# Reading a Minibinder Interface on L-Dopachrome Isomerase

A methionine at the very start of the chain marks this site on L-dopachrome isomerase, among aromatic rings, a lysine and loops bearing prolines. Our minibinder, 73 residues long, meets this surface with two helices.

Target sequence: MPVIHTHVSTPLSAEQRERIKTAYGQAITAVPGKSEGWLMCPFESDMPIYFAGDDSKPAAYVEVNVFGSDVPRSAWEQLTQSIMKALNEELGIPNDRTYIRYTATTDWGWNGSNF

Starting binder: SEEEEDEELMQAMSAIFAAMEDAALKMKNKKLRRLAMRIVNKMTDAFNRAFDERVERRKGKKGKKGKKKKKKQ

Predicted complex (target, then binder):
Amino acid sequence: MPVIHTHVSTPLSAEQRERIKTAYGQAITAVPGKSEGWLMCPFESDMPIYFAGDDSKPAAYVEVNVFGSDVPRSAWEQLTQSIMKALNEELGIPNDRTYIRYTATTDWGWNGSNF
Amino acid sequence: SEEEEDEELMQAMSAIFAAMEDAALKMKNKKLRRLAMRIVNKMTDAFNRAFDERVERRKGKKGKKGKKKKKKQ
């Protein structure tokens, strides 16, 4: 059960959102045992983001959360490349203005109960 | 090649664990679903540790890193 929660300072058209969502669905398979079938992709756009006190250039903050305990570093590295590529190609967001935070936890609720 | 073998192993095992997660989450009994997901997570963790050790040995590491890195917490 994975989540890729994307926050960007740029506008986000429906077409751009669909292409990014599709890229995320392919990218999440880098995490062992994860698939698009259980992936949640929240998007928030047009939000102020200050990086180093500067909001004049595009920026992104992404949270990747997965149900699990130990995720290989190589999985996170592949996700970084795929996510930053998608945000740069679709939205023009520079890699050096994108943070991605990775979390794996078994503290997870779904369908009326916890795991 | 060893890199191609590692990629094939990761892809195959990831697909197996994803199918297990899907089957577990489709169970109607909440207590059994929780148990199944805990088992799937333990199997995935065990594979991830073994896979990291395999990759680190291929890169010529000293062979002790995996036990420290994975105990973690």

Every structure and binding effect here comes from computational prediction, and none is measured. Each mutant is compared with the reference, the best design so far. Residues belong to the binder unless marked as the target's.

## Helix 1 and the aromatic patch

Problem: What do M10K and S14L do together in helix 1?

Solution: Predicted affinity holds about level, and the reference stays. Position 10 leaves target P32, while L14 still rests against that proline but loses serine's hydrogen bond to the target G33 backbone.

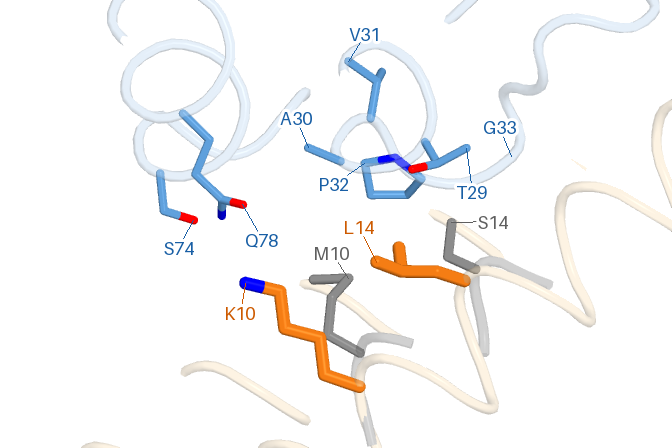
M10K and S14L near target P32, G33 and S74, with old side chains gray, new ones orange and target residues blue. Only one of the repeated predictions is pictured each time, with dashes for its possible hydrogen bonds; some don't hold up in repeat predictions, and the text doesn't count them.

Problem: What if we reverse two charges, with R33E in helix 2 and K69E in the tail?

Solution: The pair is expected to hurt. E33 still touches target W110 but lacks arginine's hydrogen bond to target S113. Position 69 makes no lasting contact, so R33E is the likelier cause.

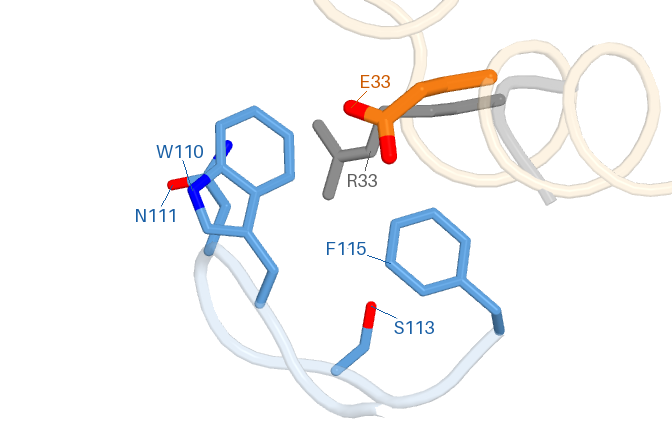
R33E beside target W110, N111 and S113.

Problem: How does E21L in helix 1 fare alongside D52S in helix 2?

Solution: Predicted affinity falls. E21 forms a salt bridge with target K34 and a hydrogen bond to the target M1 backbone, and leucine can make neither. Position 52 only grazes target P72 either way, which points toward E21L.

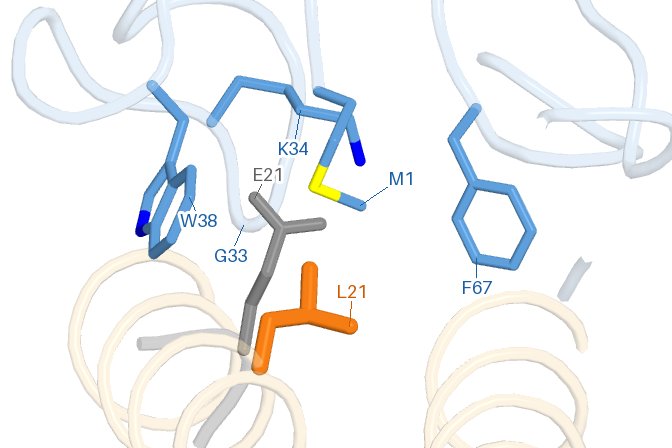
E21L beside target M1, G33 and K34.

## Between the target's prolines

Problem: Does N48S, a shorter polar side chain in helix 2, matter?

Solution: It brings a predicted gain and becomes the reference. Serine keeps the hydrogen bond to the target D70 backbone and nestles against target D70, V71 and P72. M10 now reaches target P72 and F47 reaches target P32, suggesting that a smaller residue lets the helices settle closer.

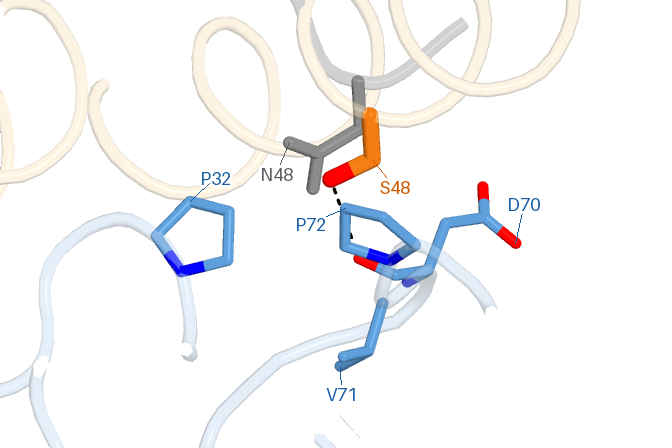
N48S among target P32, D70, V71 and P72.

Problem: What follows from F17L in helix 1?

Solution: The replacement is predicted to be harmless, but is not kept. Both side chains merely brush target P32 and G33, so the ring probably contributes little.

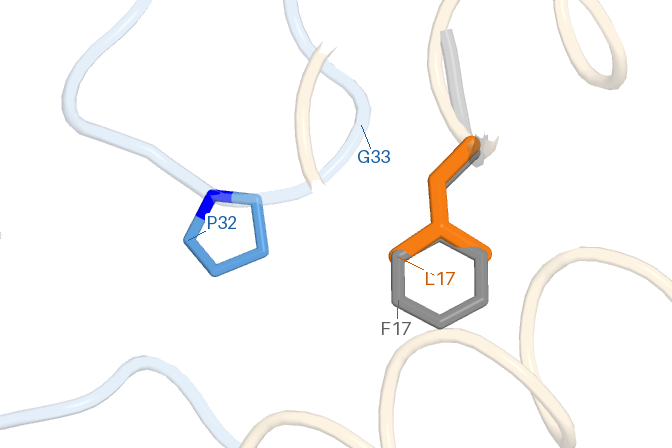
F17L near target P32 and G33.

Problem: And F51Y, which adds a hydroxyl in helix 2?

Solution: The prediction hardly moves. Either ring only skims target P72 and S74, and the hydroxyl finds no partner.

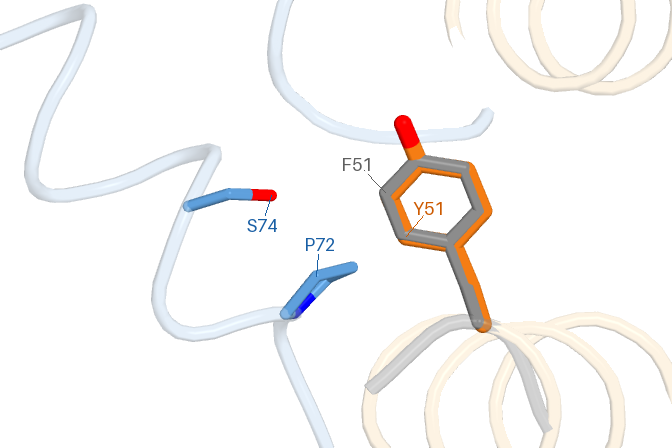
F51Y near target P72 and S74.

## Around the target's amino terminus

Problem: Suppose helix 1 takes both A18F and E21A?

Solution: The predicted loss is large. The mutant cannot be placed reliably, so its contacts are unknown. A ring may crowd target G33, where A18 sits, and alanine cannot pair with target K34, but we cannot separate these effects.

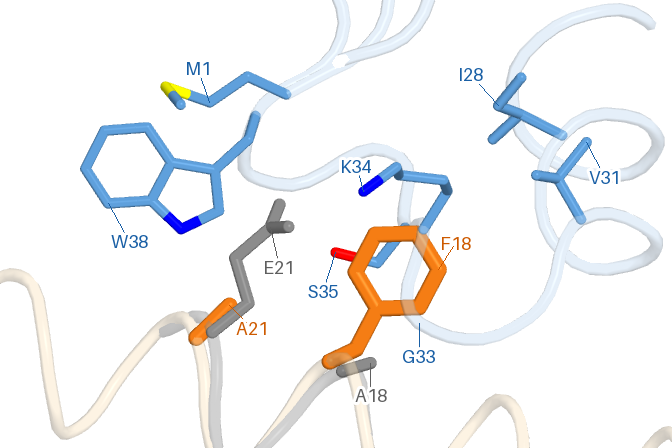
A18F and E21A laid onto the reference pose, near target M1, G33 and K34.

Problem: What does E21K do alone?

Solution: Predicted affinity falls steeply, and no dependable binding arrangement emerges. A positive charge replaces the partner of target K34, plausibly turning attraction into repulsion. Here the effect belongs to position 21 alone.

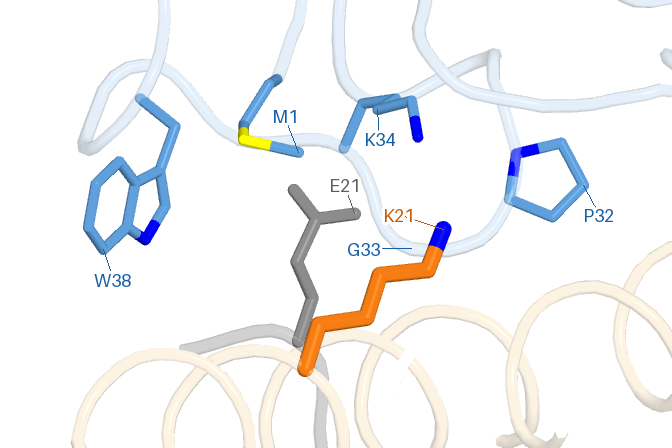
E21K with target M1, K34 and W38.

Problem: What about D22N in helix 1, combined with F51Y?

Solution: The mutant comes out about even in the prediction. N22 preserves the hydrogen bond to target W38, suggesting that this contact needs no charge. Y51 now leans on target P72, without evident benefit.

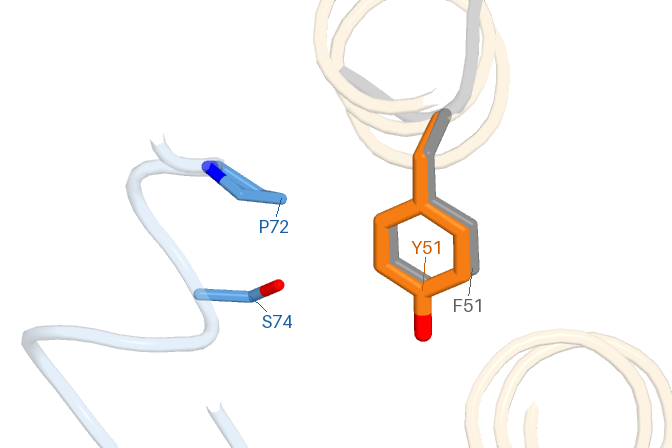
F51Y beside target P72 and S74.

Problem: How do A18V in helix 1 and F47L in helix 2 compare with the reference?

Solution: They come out behind in the prediction. Valine extends beyond target G33 to K34 and S35, while L47 loses target P32. S14 also loses its hydrogen bonds to the backbone of target T29 and V31. Either added bulk or the missing ring could be responsible.

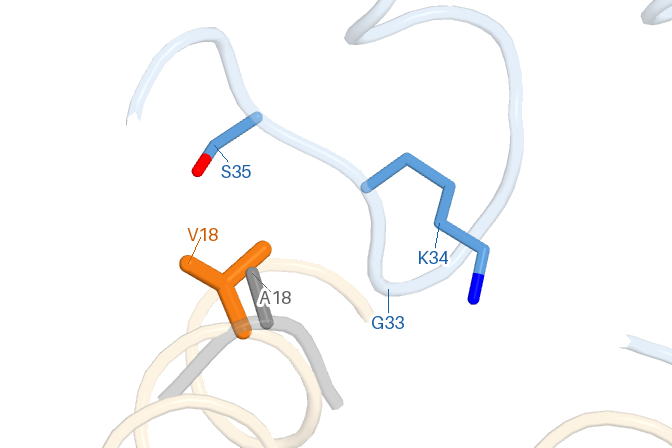
A18V against target G33, K34 and S35.

## The loops at target D70 and P32

Problem: What happens with D45H in helix 2?

Solution: Predicted affinity is essentially unchanged. Histidine removes a negative charge beside target D70 and hydrogen-bonds to it. However, the bond to target S69 goes, and S48 loses its hold on target D70, so the effects may cancel.

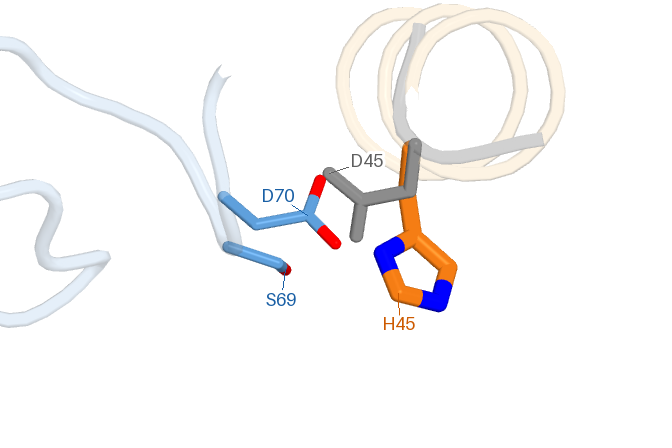
D45H beside target S69 and D70.

Problem: And D45S, together with M10Y in helix 1?

Solution: This pair is expected to help, and both replacements enter the reference. S45 touches target D70 without aspartate's like charge. Y10 keeps target P32 and hydrogen-bonds to the target A30 backbone, although S14 and F47 lose contacts. Either replacement could supply the gain.

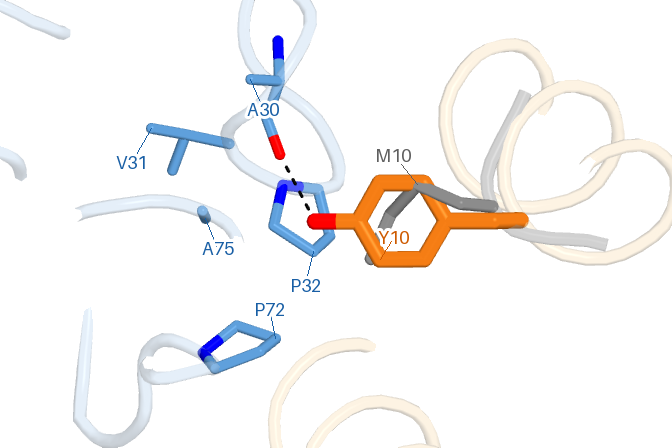
M10Y near target A30, P32 and P72.

## The hydrophobic surface around target F115

Problem: What is the effect of M37K in helix 2?

Solution: It is predicted to be very harmful. Lysine lies against target F67 and F115 as methionine does, but brings a positive charge near target K34. Repulsion and the cost of burying a charge are likely reasons.

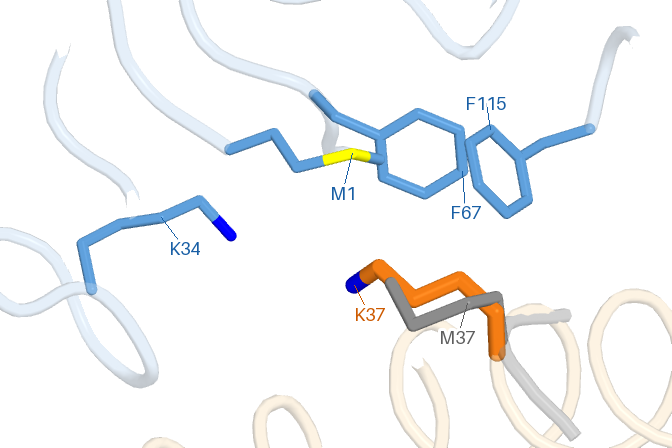
M37K among target K34, F67 and F115.

Problem: Where do F17H and L25V, both in helix 1, leave us?

Solution: Far behind in the prediction. Position 17 remains marginal beside target G33, and V25 touches target M1, W38, W110 and F115, just as leucine does. These contacts do not explain the loss, though the shorter valine may fill the space less well.

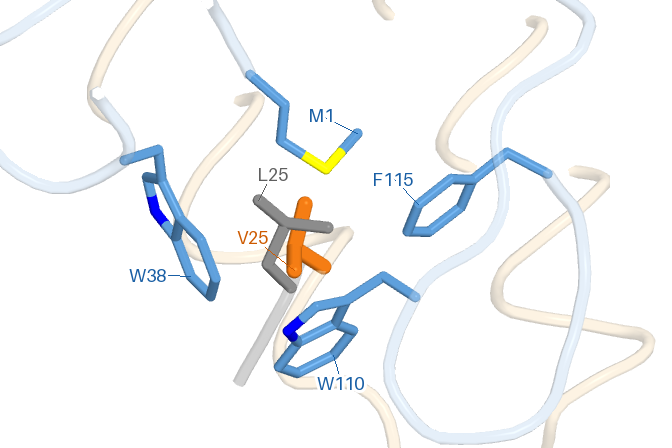
L25V among target M1, W38, W110 and F115.

## Along both helices

Problem: What if Y10M restores methionine while E56D shortens an acid in helix 2?

Solution: Predicted affinity rises, and this mutant becomes the reference. D56 forms a salt bridge with target R73, whereas E56 has no stable partner. M10 gives up target A30 but spans target P32 and P72, and the S14 backbone bonds and F47 contact return. The credit cannot be divided.

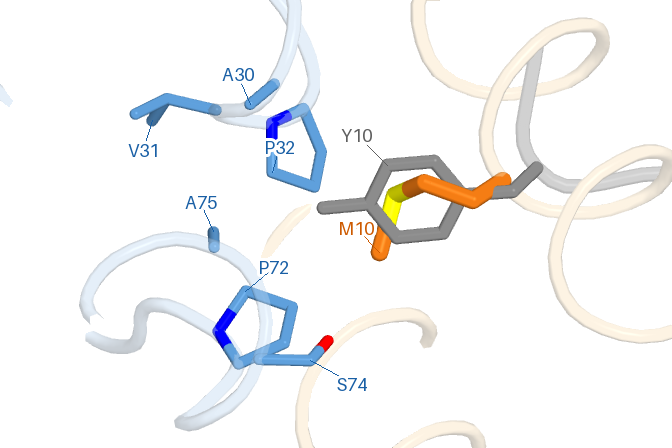
Y10M near target A30, P32 and P72.

Problem: How does E21N in helix 1 combine with S45K in helix 2?

Solution: The result is a predicted loss. N21 bonds to the target G33 backbone in place of target M1 and K34. K45 touches target S69 and D70 without forming a salt bridge. Losing the glutamate is a plausible cause, given the other replacements there.

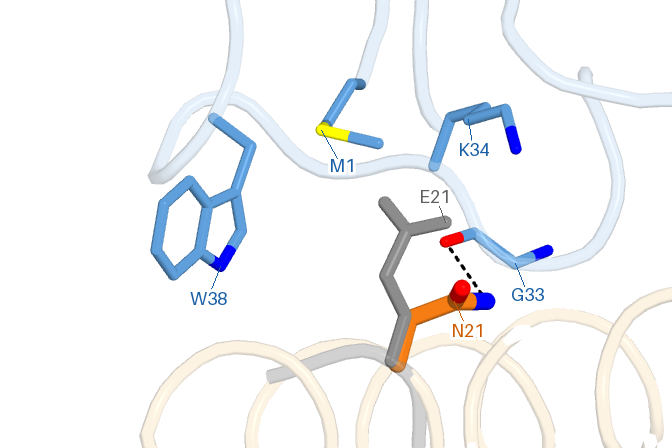
E21N near target M1, G33 and K34.

Problem: What do M37V and F51H do in helix 2?

Solution: Together they are predicted to be harmless, and the reference stands. Valine retains target F67 and F115, while H51 gains a hydrogen bond to target S74. Position 37 apparently tolerates a smaller nonpolar residue, at least in this pairing.

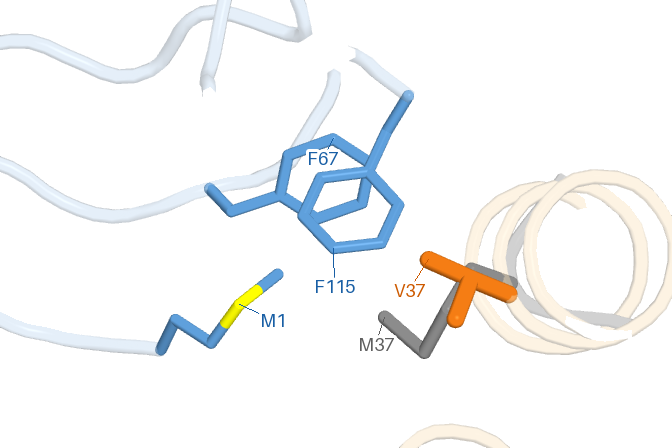
M37V beside target M1, F67 and F115.

Problem: What does S45H do by itself?

Solution: It is expected to hurt. Histidine hydrogen-bonds to target D70, but S48 again loses its contacts there, and N41 leaves target F67. Since histidine roughly matches aspartate yet trails serine, a small neutral residue seems to suit this position.

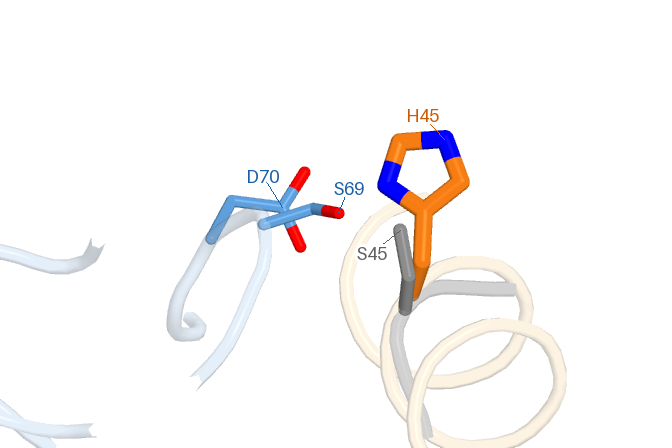
S45H beside target S69 and D70.

## The whole interface

The best design carries D45S, N48S and E56D, and comes out far ahead of the start in the prediction. Its interface is confidently modelled, with D52 joining D56 in pairing with target R73.

Final binder: SEEEEDEELMQAMSAIFAAMEDAALKMKNKKLRRLAMRIVNKMTSAFSRAFDERVDRRKGKKGKKGKKKKKKQ

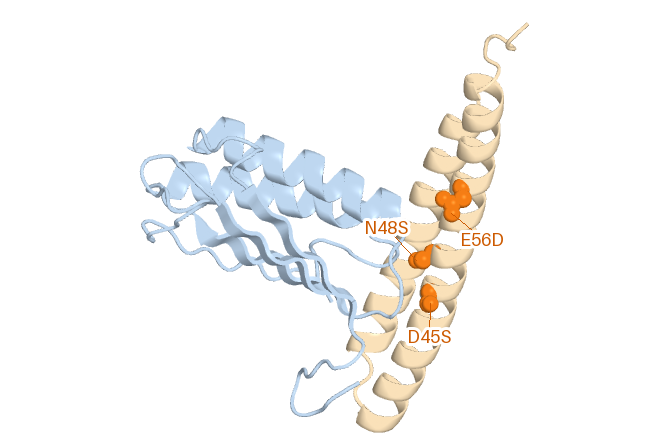
The final complex, with the target pale blue, the binder pale orange and side chains that differ from the start as orange spheres.

What does this target want? On helix 1, the predictions favor glutamate at 21 to engage target M1 and K34, since every mutant lacking it falls behind. Paired replacements also suggest keeping alanine at 18 against target G33 and leucine at 25 in the aromatic patch.

On helix 2, they favor a nonpolar residue at 37 against target F67 and F115, and small serines at 45 and 48 along the target D70 loop. With less certainty, they support arginine at 33, phenylalanine at 47 and aspartate at 56. Positions 17, 22 and 51 appear to accept conservative replacements.

The predictions argue against a positive charge near target K34, whether at 21 or 37, and against bulk at 45 that disturbs the neighbouring S48.